Nanobody mutations at the surface of a TetR-type regulator

The target was a transcriptional regulator containing a Firmicutes-type TetR C-terminal domain. The site comprised helices and adjoining loops, with hydrophobic patches set among charged side chains and exposed backbone.

Target sequence: MQNQSFVKNQSVENKLYEILKSLNDYFYENELGNFINRYFILPPEQFKEQLVQLCVESDKEIEKVLLKILSPEADKFISIDLIVASFFCHLDGMFLYMANYSREHYEKRLEEIWQVFWRGIQK

Starting nanobody (VHH) sequence: QVQLQESGGGLVQAGGSLRLSCAVSGINVEYNSLYWYRQAPGKQRELVAIIAPYDVKWYADSAKGRFTISRDNTKNTVYLQMDNLKPEDTAVYYCNAQRGYDDYWGQGTQVTVSS

Computed backbone of the complex, before any changes:
Amino acid sequence: MQNQSFVKNQSVENKLYEILKSLNDYFYENELGNFINRYFILPPEQFKEQLVQLCVESDKEIEKVLLKILSPEADKFISIDLIVASFFCHLDGMFLYMANYSREHYEKRLEEIWQVFWRGIQK
Amino acid sequence: QVQLQESGGGLVQAGGSLRLSCAVSGINVEYNSLYWYRQAPGKQRELVAIIAPYDVKWYADSAKGRFTISRDNTKNTVYLQMDNLKPEDTAVYYCNAQRGYDDYWGQGTQVTVSS
């Protein structure tokens, strides 16, 4: 019987960490930081409306996952709106600079950001 | 400043329906998460449903399939449609908003479901 990170009863901490790490790892390993910066943070004017709409739909899906994870234990955490804002700021910060990180610096920064985020969302 | 006023509670037979309203001032329901909680006698307050920006919604297991949270941005009001009510849904229902680190609560509305 498996008894590690695949159990659906993982703690909120483990679930959030895995989401943050998986998203960042996907973009780091596929060298997508520059793509995100070029097209979604500073979108070309002719595509701005469409790209903004894609960002909104992406954000909604991530927020749905965050609500599902956090809401059963909502009393232990600061407001959902603060958590969501902080989560996206951490992602955007990593995406902006990840192309410049060696693997070692990427791993260190990801862990540092995680610790601040996790500590900061608890009551 | 920030005020939340619930209405729409009452006495209803099991299997019936009620719609609760939470009129909000001082916080824009379009850009902020709004919550419904309930508290039955002798029990701890429990979260029932959330509506977040972009109409992202969450429901407790006890509410799924029977309750629907919604909002009307022009009236700055959040609703909880409660269908197929059961005696165990009997509680005071509270509307809650959070802005930054501040919690705001309404005074609650009583829902009583008779068998």
């Amino acid at each position: 019987m498996q008894n590690q990170s695949f159990v659906k009863n993982q703690s909120v901490e483990n679930k959030l960490y895995e989401i943050l790490k998986s998203l960042n790892d996907y973009f780091y390993e596929n060298e997508l930081g520059n793509f995100i910066n070029r097209y979604f943070i500073l979108p070309p004017e002719q595509f701005k409306e469409q790209l903004v709409q894609l960002c909104v739909e992406s954000d909604k899906e991530i927020e749905k996952v965050l609500l599902k994870i956090l809401s059963p234990e909502a009393d232990k955490f600061i407001s959902i709106d603060l958590i969501v804002a902080s989560f996206f700021c951490h992602l955007d910060g990593m995406f902006l600079y990840m192309a410049n990180y060696s693997r070692e610096h990427y791993e260190k920064r990801l862990e540092e950001i995680w610790q601040v985020f996790w500590r900061g969302i608890q009551k | 400043q920030v005020q939340l006023q619930e209405s729409g509670g009452g006495l209803v037979q099991a299997g019936g329906s009620l719609r609760l309203s939470c009129a909000v001032s001082g916080i824009n329901v379009e850009y902020n998460s709004l919550y419904w909680y309930r508290q039955a006698p002798g029990k701890q307050r429990e979260l029932v449903a959330i509506i977040a920006p972009y109409d992202v919604k969450w429901y407790a297991d006890s509410a799924k399939g029977r309750f629907t949270i919604s909002r009307d941005n022009t009236k700055n009001t959040v609703y909880l449609q409660m269908d197929n009510l059961k005696p165990e849904d009997t509680a005071v229902y509270y509307c809650n908003a959070q802005r930054g680190y501040d919690d705001y609560w309404g005074q609650g509305t009583q829902v009583t479901v008779s068998s």

All structures were modeled, and the effects on binding are computed estimates that have not been tested experimentally. Numbering is sequential along each chain and follows no antibody scheme. Each variant was made from the best design so far, called the parent.

Initially, binder Ser33 and Tyr35 in CDR1 hydrogen-bonded to target Asp81 and the Ile80 backbone, respectively. CDR2 lay along the target helix bearing Lys60 and Leu67, while CDR3 met target Ile78, Ser79 and Leu82.

Given Y54N+V56D, the variant was expected to fall short of the parent in binding. Binder Tyr54 had rested against target Val56 and Lys60, and binder Val56 against Lys60, Glu63, Lys64 and Leu67. No reliable pose emerged, but lost nonpolar surface and a carboxylate near target Glu63 were plausible causes.

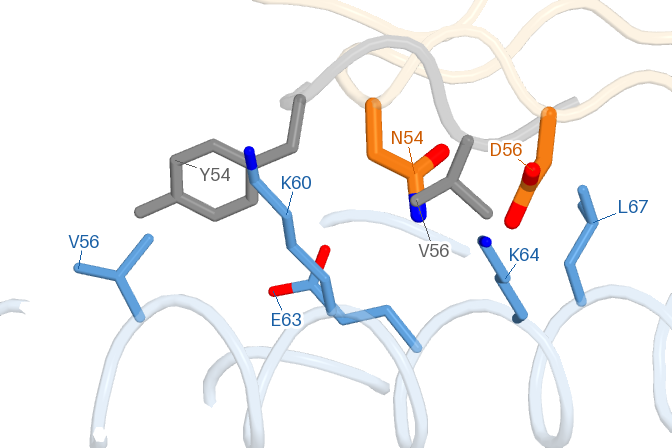
V56D and Y54N beside target Val56, Lys60, Glu63, Lys64 and Leu67, with old side chains gray, new ones orange and target residues blue. Throughout, dashed lines are the polar contacts of just the one model drawn; the text goes by what most predictions agree on, which may be fewer bonds.

Checked in silico, Y31F+W58K+G100R looked like a large downgrade. Binder Trp58 had covered target Leu67, Ser71 and Pro72, whereas Tyr31 and Gly100 only grazed the target. The variant could not be placed with confidence. Trading a broad ring for a charged chain may have hurt, although that mutation was not isolated.

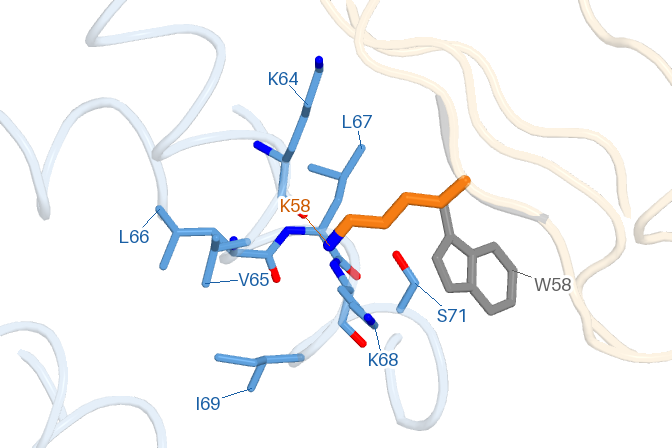
W58K, overlaid on the parent's pose, with target Lys64 through Ile69 and Ser71.

Once Y35F+G100D was introduced, the predicted interaction weakened sharply. Phenylalanine lacked the hydroxyl through which binder Tyr35 had bonded to the target Ile80 backbone, and aspartate added bulk and charge where Gly100 had skimmed target Ser79 and Leu82. Either could have mattered, and the new geometry was uncertain.

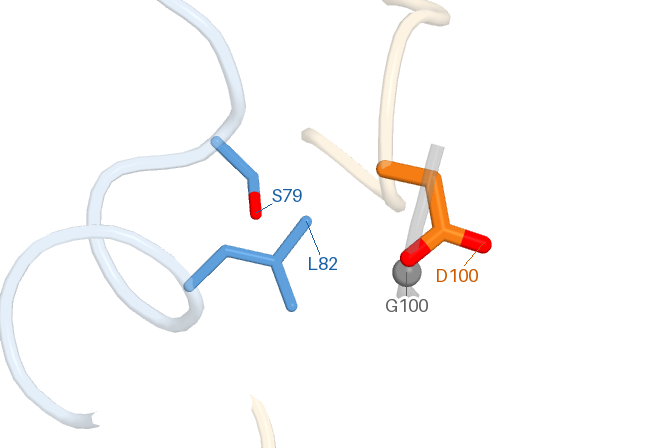
G100D near target Ser79 and Leu82.

With S33Y+Q98K, the variant was expected to surpass the parent. Binder Tyr33 exchanged the serine's bonds to target Asp81 for one to Glu63 and lay against Ile80 and Asp81. Lys98 only brushed target Ser79 and Asp81, where glutamine had rested on Ser79. Binder Gly100 gained a backbone hydrogen bond to Ser79, while Tyr35 lost its hold on Ile80. The gains apparently outweighed the losses, and both mutations were carried forward.

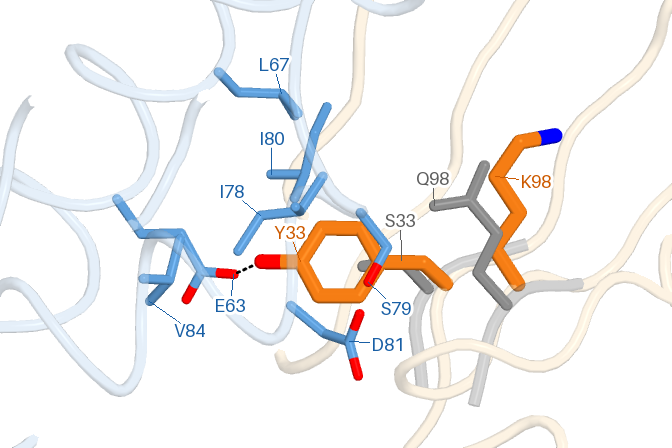
S33Y and Q98K with target Glu63, Leu67, Ile78 through Asp81, and Val84.

In silico, Y33F+Y54F appeared to be a step down. Binder Phe33 touched target Leu67, Ile80, Asp81 and Val84 but could not bond to Glu63, while Phe54 kept the tyrosine's contacts. Binder Tyr35 gained a bond to Asp81, and Gly100 lost its bond to Ser79. The extra nonpolar contact seemingly did not repay the polar losses.

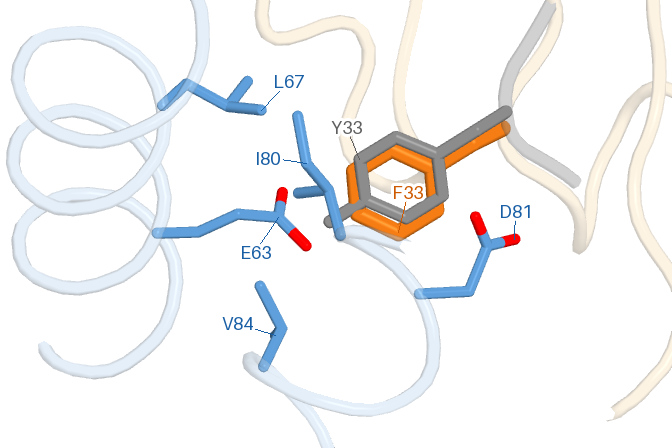
Y33F among target Glu63, Leu67, Ile80, Asp81 and Val84.

After N28S+Y31I+Y33A was introduced, the modeled interaction strengthened. Binder Ala33 gave up the tyrosine's contacts but recovered a backbone hydrogen bond to target Asp81. Binder Tyr35 again bonded to the Ile80 backbone, and Pro53 met Asp81, suggesting that a small residue 33 let the surfaces settle together. Ser28 made no lasting contact, and Ile31 scarcely reached Asp81. The variant became the parent, although binder Gly100 lost its bond to Ser79, Tyr101 left Leu82, and Lys98 approached the similarly charged target Lys123.

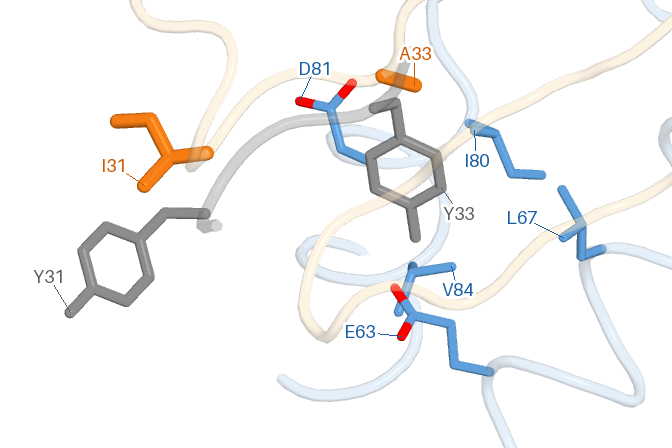
Y33A and Y31I with target Glu63, Leu67, Ile80, Asp81 and Val84.

Given P53N+K98R, binding was predicted to exceed that of the parent. Where proline had simply touched target Asp81, binder Asn53 made backbone hydrogen bonds to Glu63 and Asp81, perhaps helped by the amide hydrogen that proline lacks. Arg98 kept the contact with target Ser79 and added bonds to the backbone of Ala74 and Phe77, a role suited to its guanidinium group. It also lay against target Lys123 despite their like charges. Binder Ala52 gained contact with Glu63, and Tyr54 bonded to Asp59. Both mutations were retained.

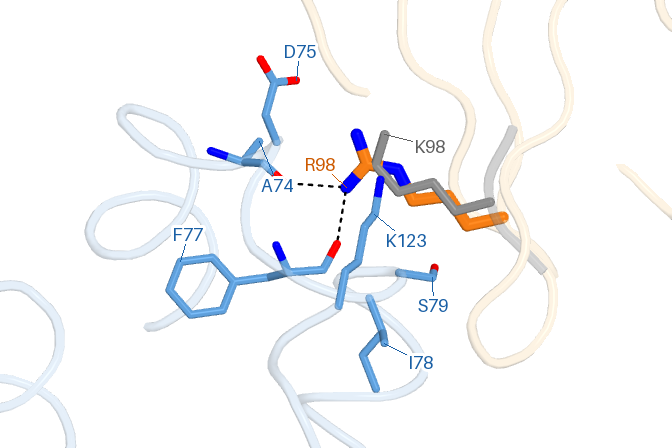
K98R beside target Ala74, Asp75, Phe77, Ile78, Ser79 and Lys123.

When modeled, A52R+R98Y looked like a severe setback. Binder Ala52 had sat against target Glu63, where arginine may have been too large despite its complementary charge. Tyr98 was also unlikely to reproduce the arginine's bonds to the target backbone. Without a dependable pose, both explanations stayed tentative.

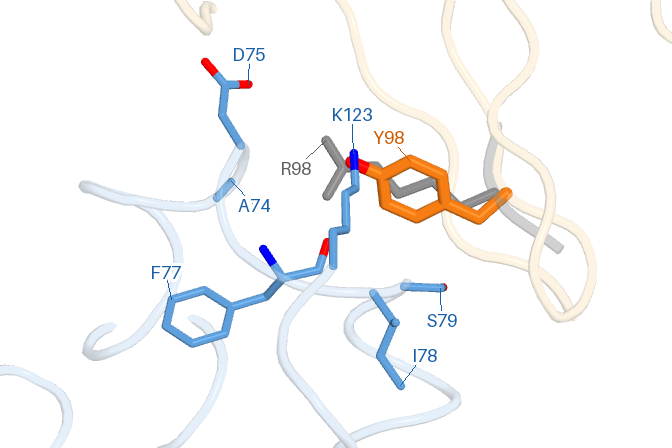
R98Y, overlaid on the parent's pose, with target Ala74, Asp75, Phe77 through Ser79, and Lys123.

Once R98K+D103S was in place, the computed interaction weakened. Binder Lys98 still touched target Ser79 but made no bonds to Ala74 or Phe77, and Ser103 forfeited the aspartate's salt bridge to Lys123. Among other shifts, binder Tyr37 lost its packing against Asp75, and Asn53 traded its backbone bond to Asp81 for more contact with Glu63. Positive charge alone seemed insufficient at position 98.

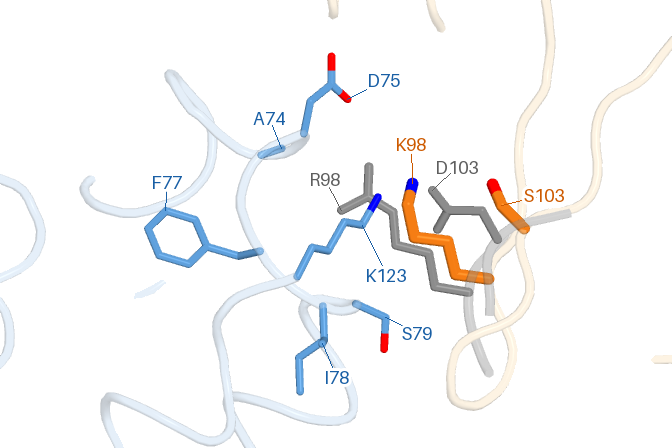
R98K and D103S with target Ala74, Asp75, Phe77 through Ser79, and Lys123.

With N53H+Y54V+R98K, the variant was expected to fall far short of the parent. Binder His53 engaged target Asp81 but no longer bonded to Glu63. Val54 retained contact with Lys60 while losing Asp59, and Lys98 again lacked the bonds to the target backbone. Losing hydrogen bonds from both CDR2 and CDR3 probably contributed to the size of the drop.

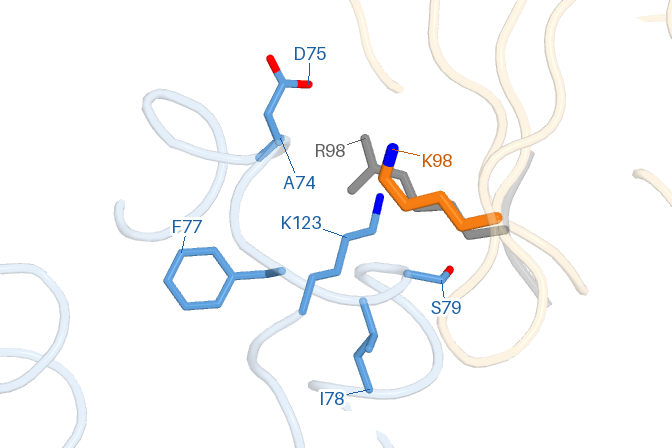
R98K near target Ala74, Asp75, Phe77 through Ser79, and Lys123.

Checked computationally, Y54I+W58M+Y101K looked like a major downgrade. Binder Ile54 touched target Lys60 and Glu63 without bonding to Asp59, while Met58 kept the tryptophan's partners, Leu67 and Ser71. Tyr101 had lain against target Ile78, Gly120 and Gln122 and bonded to the Gly120 backbone; lysine instead bonded to the Gln122 backbone and touched Lys123. Binder Ala52 and Asn53 also lost interactions with Glu63. The aromatic rings may have supplied a fit that their replacements could not.

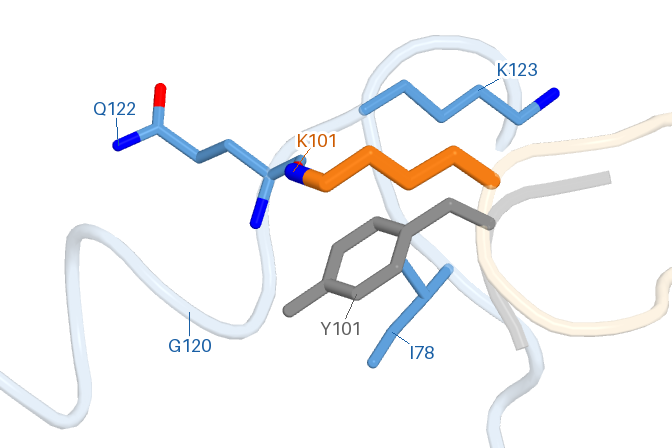
Y101K with target Ile78, Gly120, Gln122 and Lys123.

On introduction of Y54R+D103S, predicted binding weakened. Binder Arg54 replaced the tyrosine's hydrogen bond with salt bridges to target Asp59 and Glu63, and Arg98 gained one to Asp75. However, Ser103 lost the bridge to target Lys123, and Ala52 left Glu63. These contacts did not clearly explain the decline, though both variants carrying D103S fared worse, suggesting a value for the acid there.

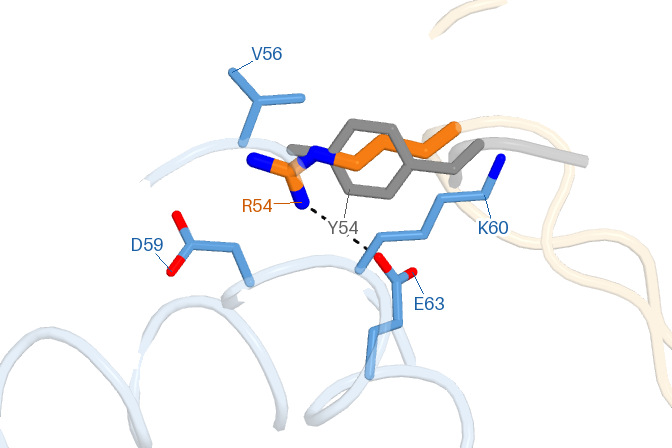
Y54R beside target Val56, Asp59, Lys60 and Glu63.

Given Y35F+N53S, the variant was expected to bind far less well than the parent. Binder Phe35 lost the bond to the target Ile80 backbone and had no stable contact, while Ser53 kept the backbone bond to Glu63 but not to Asp81. A new salt bridge from binder Arg98 to Asp75 did not compensate. Both variants with Y35F fared very poorly, implicating the hydroxyl without isolating it.

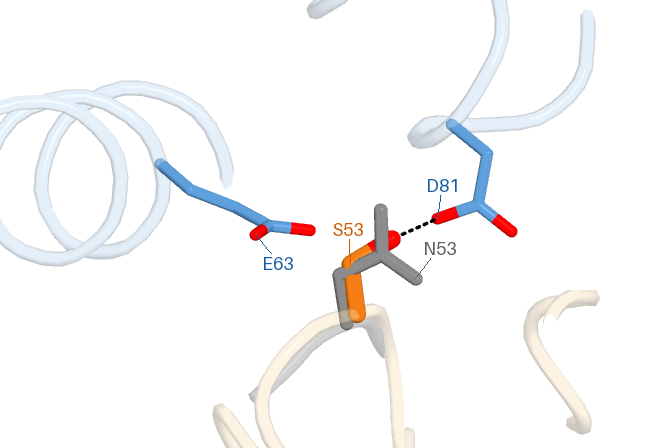
N53S with target Glu63 and Asp81.

In silico, W58Q+R98L+G100Y appeared to be a large step down. The mutations removed the binder's ring over target Leu67 and Ser71, removed its donors to Ala74 and Phe77, and added bulk where glycine had just reached Ile78 and Leu82. No trustworthy arrangement emerged to distinguish these possible causes.

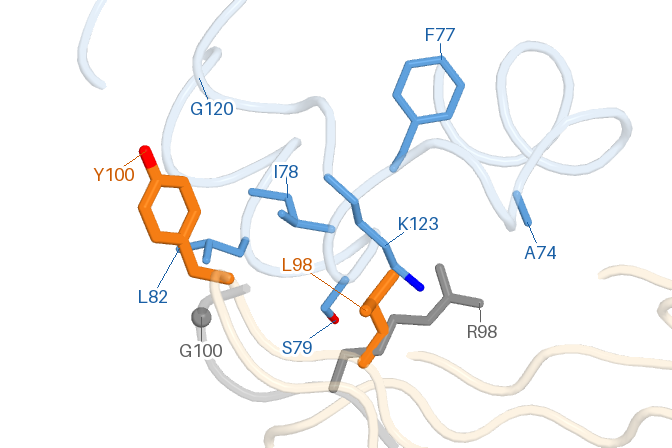
R98L and G100Y, overlaid on the parent's pose, with target Ala74, Phe77 through Ser79, Leu82, Gly120 and Lys123.

Once N53H+V56K+R98K was introduced, the modeled interaction weakened greatly. Binder His53 kept only the backbone bond to target Asp81, and Lys98 lost the bonds to Ala74 and Phe77. Lys56 still touched target Lys60 and Glu63 but left Lys64, possibly through charge repulsion. Binder Ile50 also lost contact with Leu67, and Tyr54 its bond to Asp59. New packing by binder Tyr35 and Trp58 evidently did not offset this.

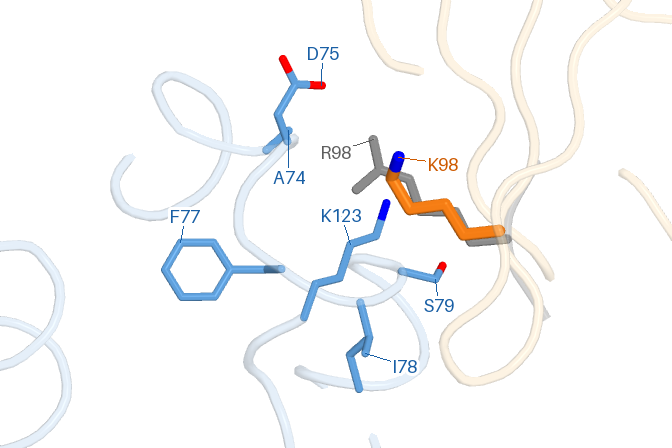
R98K among target Ala74, Asp75, Phe77 through Ser79, and Lys123.

With A33G+Y54V+R98L, binding was predicted to fall far below that of the parent. Binder Val54 and Leu98 lacked the groups that had bonded to target Asp59 and to the Ala74 and Phe77 backbone. Gly33 could in principle keep the backbone bond to Asp81 but may have loosened CDR1. The pose was too uncertain to confirm any of this.

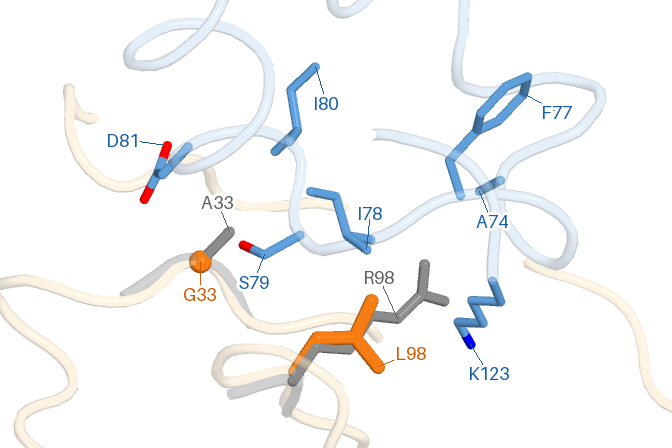
R98L and A33G, overlaid on the parent's pose, with target Ala74, Phe77 through Asp81, and Lys123.

The best design overall was the variant produced by P53N+K98R, which differed from the start by N28S+Y31I+S33A+P53N+Q98R. It was predicted to bind far better than the starting nanobody, with moderate confidence in its modeled interface.

Final nanobody sequence: QVQLQESGGGLVQAGGSLRLSCAVSGISVEINALYWYRQAPGKQRELVAIIANYDVKWYADSAKGRFTISRDNTKNTVYLQMDNLKPEDTAVYYCNARRGYDDYWGQGTQVTVSS

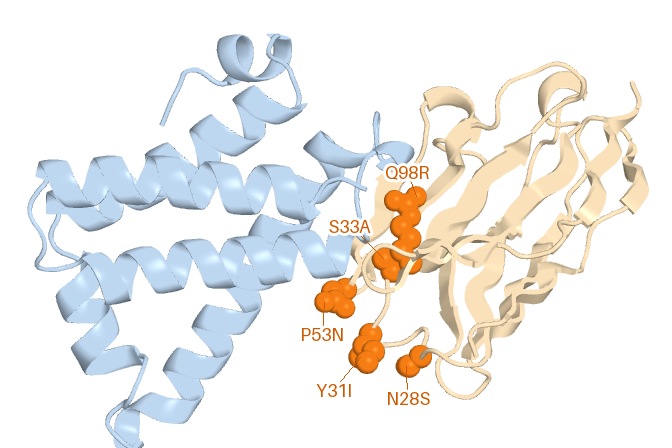
The whole final complex, with the target pale blue, the binder pale orange and side chains that differ from the start as orange spheres.

Taken together, the predictions favored a binder that hydrogen-bonded to the target's exposed backbone: Arg98 to Ala74 and Phe77, Tyr35 to Ile80, and Tyr101 to Gly120. They also favored a small alanine at binder position 33 and asparagine at 53, whose backbones engaged target Asp81 and, for Asn53, Glu63. Along the helix, the preferred binder presented nonpolar or aromatic side chains at Leu47, Ile50, Ala52, Val56 and Trp58, with Tyr54 bonding to target Asp59. Binder Tyr37 bonded to target Asp75, and the acidic Asp103 paired with Lys123.

The predictions argued against replacing binder Arg98, even with lysine, and against removing the Tyr35 hydroxyl, the Asp103 charge or the rings at 54, 58 and 101. Charge at 56 and large or charged residues at 52 and 100 also accompanied poorer predicted binding, and extra salt bridges did not ensure a gain. Because every variant combined mutations, each of these single-position preferences remained an inference.